Researcher: The target is a helix-turn-helix domain protein from Microbacterium, possibly just one domain of it.

Target sequence: MAVAQRALSTDGAAAYLDMPPATLAYWRSIGVGPKWFKLGRRVRYDRADLDSYIDVQREASQHGRQL

Starting nanobody, numbered sequentially like the target: QVQLQESGGGSVQAGGSLRLSCVASGSISNIMSMDWYRQAPGKQRELVAGITSNGRTLYGDFVKGRFTISRDNAKNTVYLQMDSLKPEDTAVYYCAANKMLGRGTYATYWGHGTQVTVSS

Co-folded model of the target and the binder:
Amino acid sequence: MAVAQRALSTDGAAAYLDMPPATLAYWRSIGVGPKWFKLGRRVRYDRADLDSYIDVQREASQHGRQL
Amino acid sequence: QVQLQESGGGSVQAGGSLRLSCVASGSISNIMSMDWYRQAPGKQRELVAGITSNGRTLYGDFVKGRFTISRDNAKNTVYLQMDSLKPEDTAVYYCAANKMLGRGTYATYWGHGTQVTVSS
Repeated sequence: MAVAQRALSTDGAAAYLDMPPATLAYWRSIGVGPKWFKLGRRVRYDRADLDSYIDVQREASQHGRQL
Repeated sequence: QVQLQESGGGSVQAGGSLRLSCVASGSISNIMSMDWYRQAPGKQRELVAGITSNGRTLYGDFVKGRFTISRDNAKNTVYLQMDSLKPEDTAVYYCAANKMLGRGTYATYWGHGTQVTVSS
């Protein structure tokens, strides 16, 4: 129950990441971005997977070089 | 790590055209897509256009055929041709790249943005 209760819709996940919902839909269509799954016909995001995505982005930006 | 540098922004009158460029450098292997976003003051960032490594394109609904995204693989550059510009297109435009890191993980890298101003 905890995973299902904490799963977010595309709109909820977009708000959580501070990203447009259209971006998440686009990312799903091309196979990039945070992990997602279907519950029935509805797309869902586990909050833990969104947090993992954020951690990867944080680490990647720390290794970037500014021009 | 991927560095992105936008250019081509500026001021133009309504109905005019601009061409934005974004050059990717650094560890550019396994970039799955490059995208343009925009953000006007007080508004959320929104997707303008995206292009995948195999050439698939996608546009935001507000574009309505006015903008065209393209890519030059030899130069690791993505372009946004912006025609029939309107004052509501005024925003900072950002380039982004989505890179596959392996094991089902991806990183998104962002440019610094270029200002586009459309006056009536």

Modeller: All structures and binding changes here are computed from modelled interfaces, not measured.

Researcher: Would L58->M in the binder's CDR2, with A107->W in CDR3, tighten or loosen the grip?

Modeller: Loosen it, by prediction. Binder L58 rests against target Y26, while A107 skims target V56, Q57 and A60. The candidate has no reliable pose. Tryptophan may be too bulky, but either swap could be responsible.

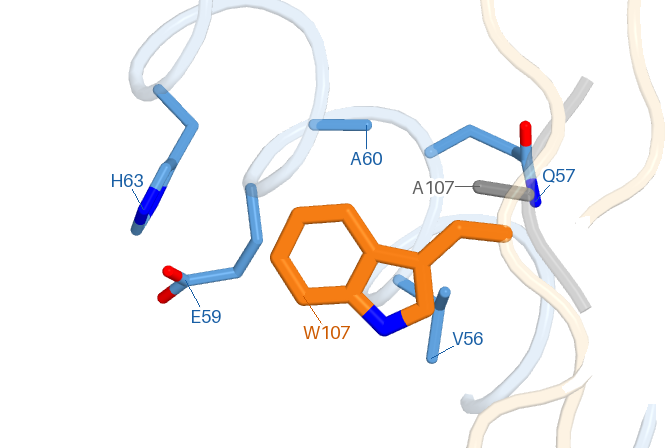
A107->W near target V56, Q57 and A60, with the old side chain gray, the new one orange and target residues blue. Dashes in these pictures mark polar contacts in a single prediction; the text goes by what most predictions agree on, which may be fewer bonds.

Researcher: Does Y106->T in CDR3 outperform the starting design?

Modeller: Yes, by a wide predicted margin, so it becomes the template, the design we build on. Tyrosine hydrogen-bonds to the backbone of target G31 and leans on V32. Threonine instead nestles against G33 and bonds to its backbone, keeping the main-chain bond to target Q57. Binder Y37 also gains contact with target M19, and binder M100 with V32. A short polar side chain may let the loops sit closer.

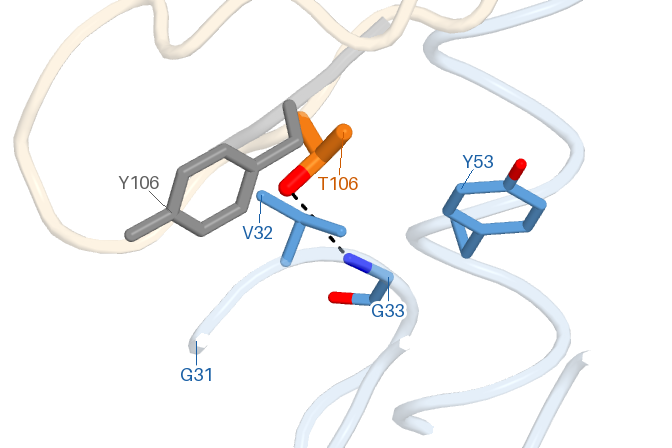
Y106->T beside target G31, V32 and G33.

Researcher: I'm curious whether T106->I and T108->V, both in CDR3, hold the target more firmly.

Modeller: No, far less firmly in the model. The threonines hydrogen-bond to target G33 and Y53, respectively. Both replacements lack the hydroxyl, and no dependable pose emerges.

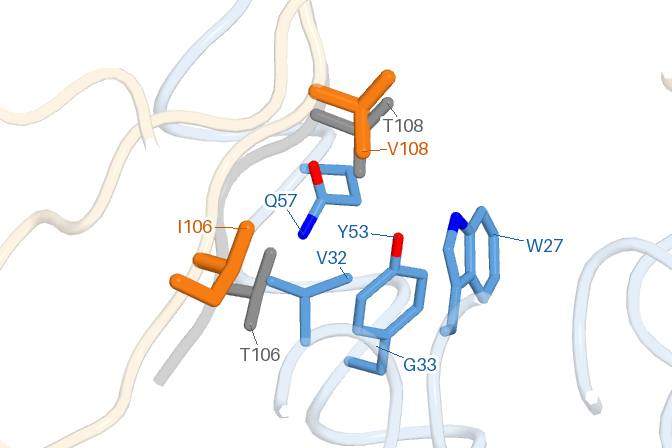
T106->I and T108->V near target G33, Y53 and Q57.

Researcher: Would T106->L alone tighten or loosen the grip?

Modeller: Loosen it sharply, the prediction says. Leucine cannot make threonine's side-chain bond to target G33, and the pose becomes uncertain. This single swap suggests the position needs polarity, small size or both.

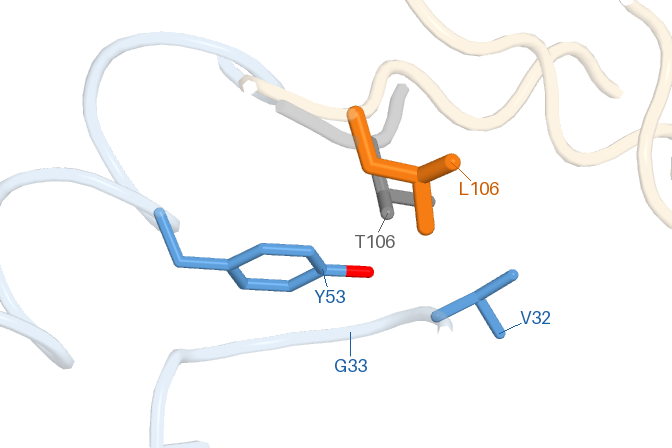
T106->L beside target V32, G33 and Y53.

Researcher: Does A107->L with Y109->Q, in CDR3, beat the template?

Modeller: No, it is predicted to underperform. Leucine fills out alanine's faint contact with target V56, Q57 and A60, but glutamine gives up tyrosine's hold on A60. That loss may outweigh the added packing.

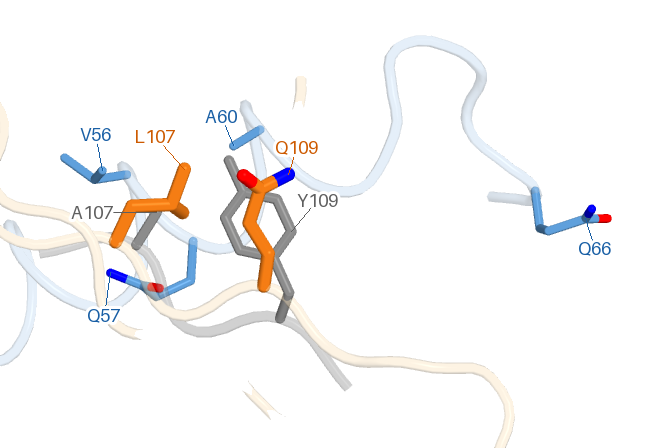
A107->L and Y109->Q near target V56, Q57 and A60.

Researcher: Is the target held more firmly with T105->I, T106->Y and A107->V in CDR3?

Modeller: No, less firmly, as modelled. Isoleucine touches target V56 as threonine does, and valine adds packing against Q57 and A60. Tyrosine moves the hydrogen bond from target G33 back to G31, and binder M100 leaves V32. Undoing the earlier gain at 106 is the likeliest cause.

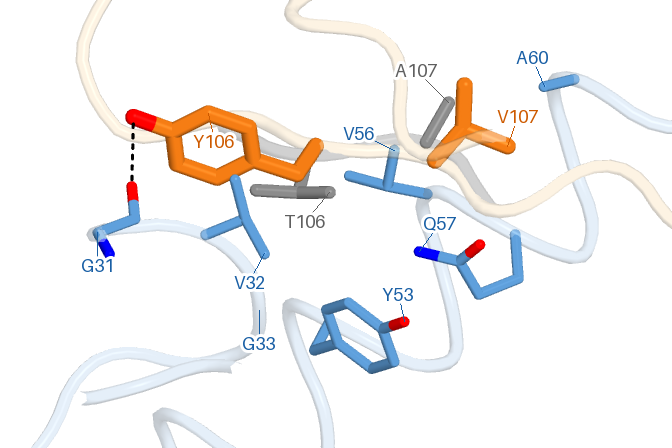
T106->Y and A107->V near target G31, G33, Q57 and A60.

Researcher: What would I51->W in CDR2 and Y109->R in CDR3 do to the grip?

Modeller: Loosen it greatly, by prediction. Binder position 51 hardly reaches target Y26 either way, while arginine keeps the A60 contact and adds a backbone hydrogen bond there. Binder framework Y37 trades target M19 and T23 for W27, Q44 picks up target D18 and P20, and M100 loses V32. These mixed changes don't explain the drop.

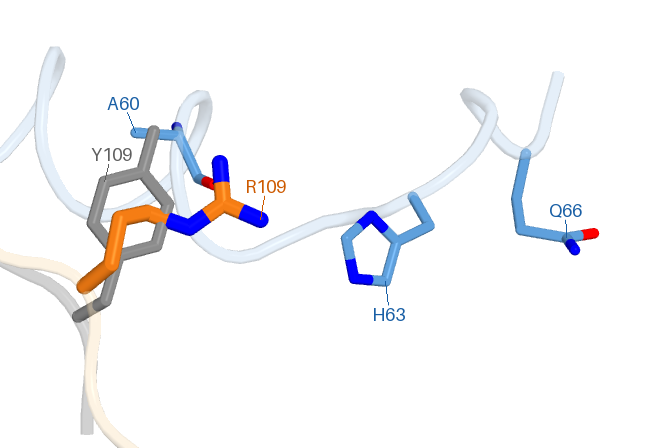
Y109->R near target A60, H63 and Q66.

Researcher: Does T52->M and R56->N in CDR2, plus Y109->F in CDR3, outperform the template?

Modeller: No, its predicted binding is much weaker. Binder T52 sits against target I30, R56 grazes S29 and I30, and Y109 meets A60. The candidate has no trustworthy pose, so I can't separate the swaps.

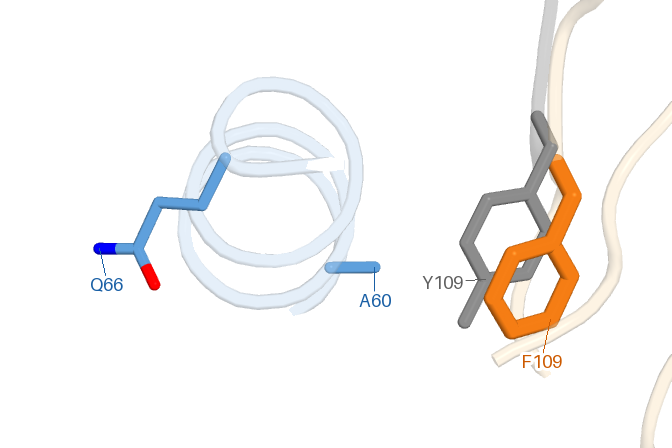
Y109->F near target A60 and Q66.

Researcher: Does L101->D in CDR3 leave the target bound more firmly?

Modeller: No, far less firmly in the prediction. Aspartate presses on target V56, which leucine only brushes. Binder R103 gains a salt bridge to target E59, while Y37 again shifts to W27 and M100 loses V32. Putting a charge against a hydrophobic side chain may cost more than the salt bridge repays.

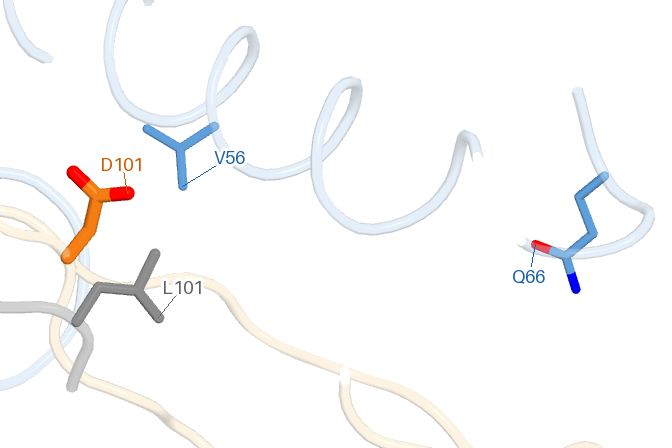
L101->D near target V56 and Q66.

Researcher: Would A107->V with T108->I in CDR3 tighten or loosen the grip?

Modeller: Tighten it, the model predicts, making this the template. Valine settles against target Q57. Isoleucine gives up threonine's bond to target Y53 but lies against W27, keeping the main-chain bond to Q57. Hydrophobic contact with that ring plausibly helps, though neither swap is isolated. The gain comes despite lost packing from binder M100, T106 and Y109.

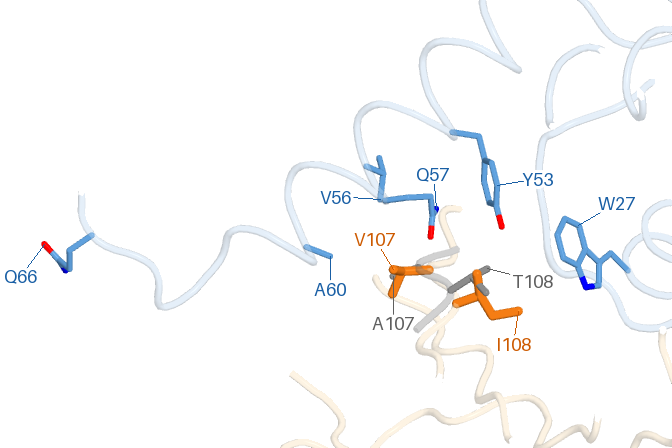
A107->V and T108->I near target W27, Y53 and Q57.

Researcher: Does S33->D in CDR1 outperform this template?

Modeller: No, it falls far behind in predicted binding. Serine lies at the edge of target Y26 and I30, and with aspartate the placement is unreliable. A larger, charged group probably suits that hydrophobic patch poorly.

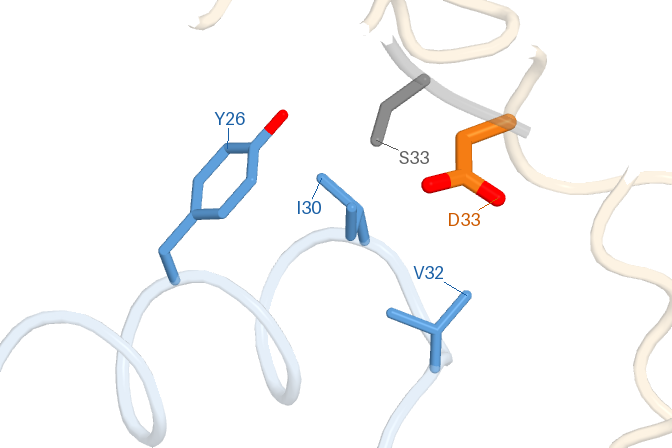
S33->D near target Y26, I30 and V32.

Researcher: I wonder whether T106->Y with I108->P in CDR3 gives a firmer hold.

Modeller: No, a much weaker one is expected. The model finds no convincing pose. Tyrosine replaces the threonine bonded to target G33, while proline removes the isoleucine against W27 and lacks a backbone NH, which could disrupt bonding to Q57.

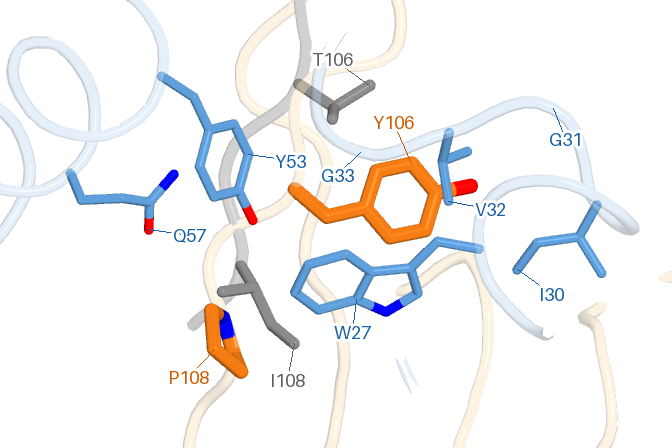
T106->Y and I108->P near target W27, G33 and Q57.

Researcher: Would R56->L in CDR2, with N98->V and V107->T in CDR3, tighten or loosen the grip?

Modeller: Loosen it severely, as computed. In this template, binder R56 bonds to the backbone of target S29, which leucine's side chain cannot do. Binder N98 touches target V32, and V107 touches Q57. With the pose unresolved, no single swap takes the blame.

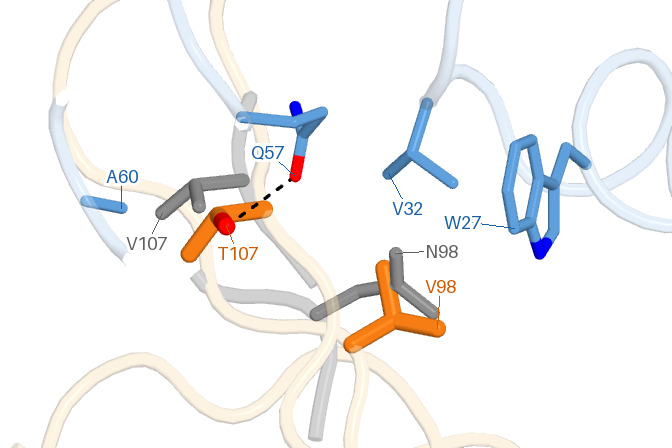
N98->V and V107->T near target V32 and Q57.

Researcher: Does S33->L in CDR1 beat the template?

Modeller: No, it underperforms in the model. Leucine makes solid contact with target Y26 and I30, which serine only skims, so the contacts don't explain the loss. Given the aspartate result, this spot may prefer something small.

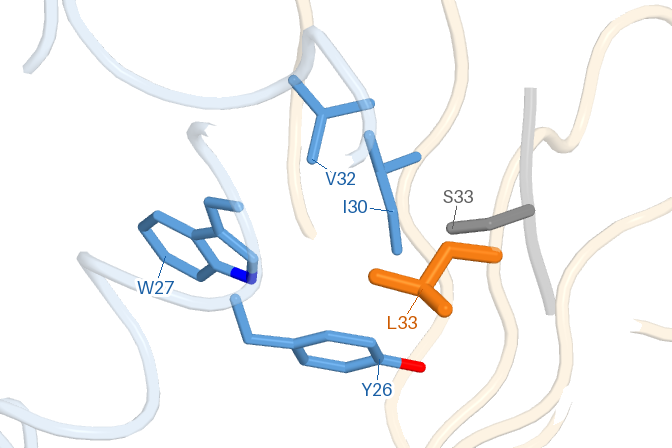
S33->L near target Y26 and I30.

Researcher: Is binding firmer with S33->L and D35->V in CDR1, plus R103->P in CDR3?

Modeller: No, it is predicted to be far weaker. Valine cannot make binder D35's hydrogen bond to target Y26, and proline may reshape the loop where R103 grazes target K35. The pose is uncertain here but not with S33->L alone, which implicates one or both added swaps.

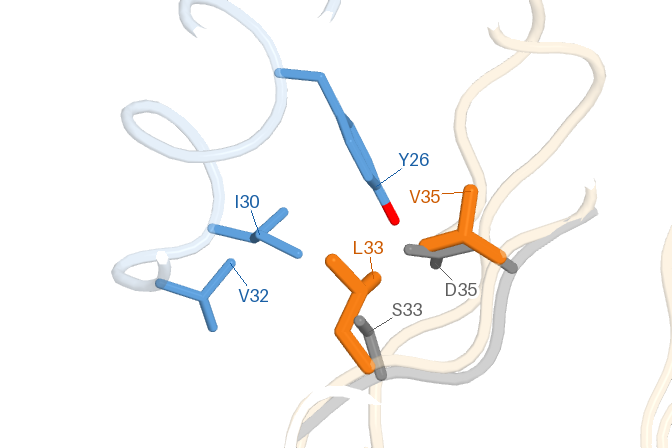
S33->L and D35->V laid onto the earlier design's pose, near target Y26 and I30.

Researcher: What would N98->Y, G104->F and Y109->D, all in CDR3, do to the grip?

Modeller: Loosen it greatly, by prediction. Binder N98 contacts target V32, while G104 and Y109 only brush K35 and A60, respectively. Two new rings might crowd the loop, but without a reliable pose that is conjecture.

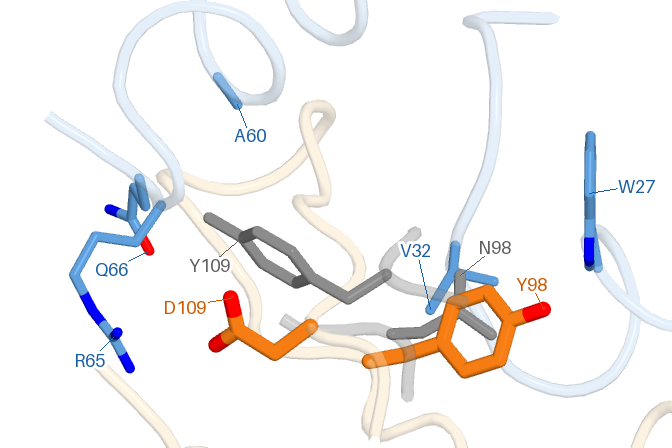
N98->Y and Y109->D near target V32 and A60.

Researcher: Does D35->L in CDR1 with N98->M in CDR3 outperform the template?

Modeller: No, it is modelled as much weaker. Nonpolar side chains replace the polar ones meeting target Y26 and V32, and no dependable pose results. Losing the hydrogen bond to Y26 is a plausible contributor.

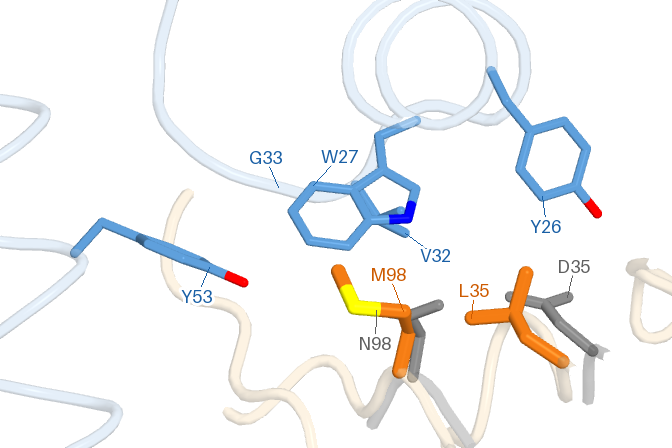
D35->L and N98->M near target Y26, W27 and V32.

Researcher: I'm curious whether T57->I in CDR2, with M100->R and G104->Q in CDR3, holds the target more firmly.

Modeller: Yes, more firmly in the prediction, and it becomes the template. Arginine bonds to the backbone of target G31, which methionine only grazes. Glutamine lies along target K35 and hydrogen-bonds to it, where glycine hardly reaches. Binder position 57 has no stable target contact either way. The new polar contacts probably help, though the three swaps share the credit.

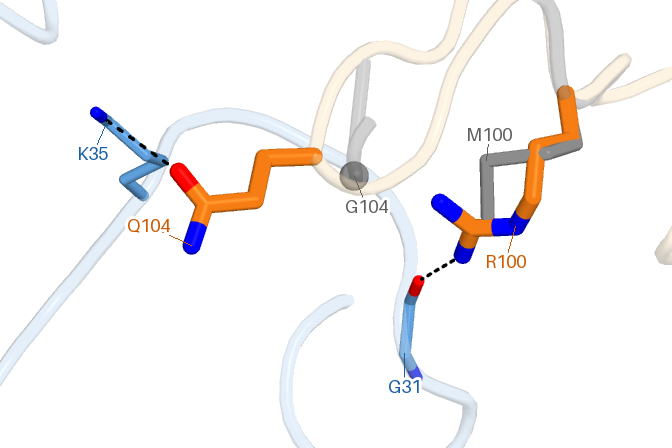
M100->R and G104->Q beside target G31 and K35.

Researcher: Would S33->G with D35->Y in CDR1 tighten or loosen the grip?

Modeller: Loosen it markedly, the model says. Glycine removes the serine near target Y26 and I30, and a bulky tyrosine replaces the aspartate bonded to Y26. The candidate's placement is unreliable.

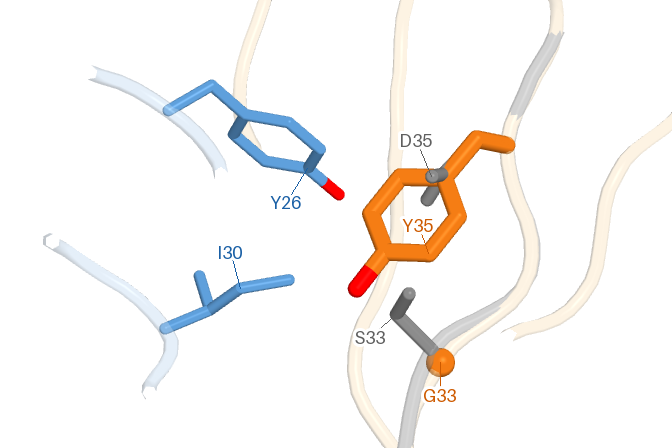
S33->G and D35->Y laid onto the earlier design's pose, near target Y26 and I30.

Researcher: Which design comes out best overall?

Modeller: The one carrying T57->I, M100->R, G104->Q, Y106->T, A107->V and T108->I. Its predicted binding is far better than the start's, and its interface is modelled with confidence.

Final sequence: QVQLQESGGGSVQAGGSLRLSCVASGSISNIMSMDWYRQAPGKQRELVAGITSNGRILYGDFVKGRFTISRDNAKNTVYLQMDSLKPEDTAVYYCAANKRLGRQTTVIYWGHGTQVTVSS

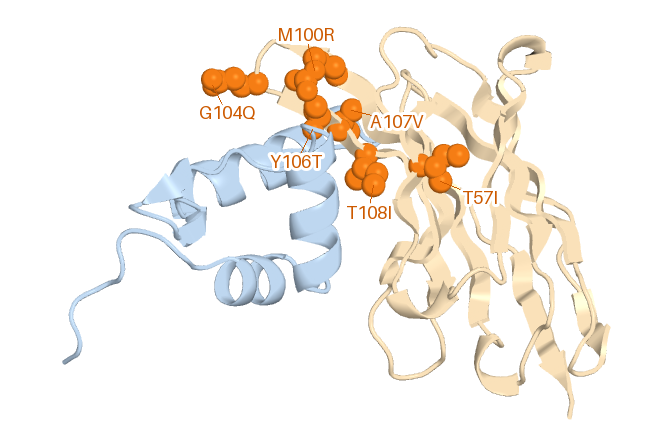
The whole final complex, with the target pale blue, the binder pale orange and side chains that differ from the start as orange spheres.

Researcher: What does this target want from a binder?

Modeller: The predictions favor a CDR3 that is polar toward the target's G31 to K35 loop and hydrophobic toward its helices. The clearest preference is small, polar T106, bonding to target G33. Long polar side chains at binder 100 and 104 reach target G31 and K35, while branched hydrophobic ones at 107 and 108 meet Q57 and W27. The main chain at 106 and 108 also bonds to target Q57.

They also favor keeping binder D35, L47 and L58 around target Y26, T52 against I30, R56 bonded to S29, and M32 and N98 against V32. In the framework, binder Y37 bonds to target W27, and Q44 to D18. Every candidate altering binder D35 or N98 fares much worse, though always alongside other swaps.

Single swaps argue against leucine or tyrosine at binder 106, aspartate at 101, and aspartate or leucine at 33. Extra contact alone does not guarantee better predicted binding.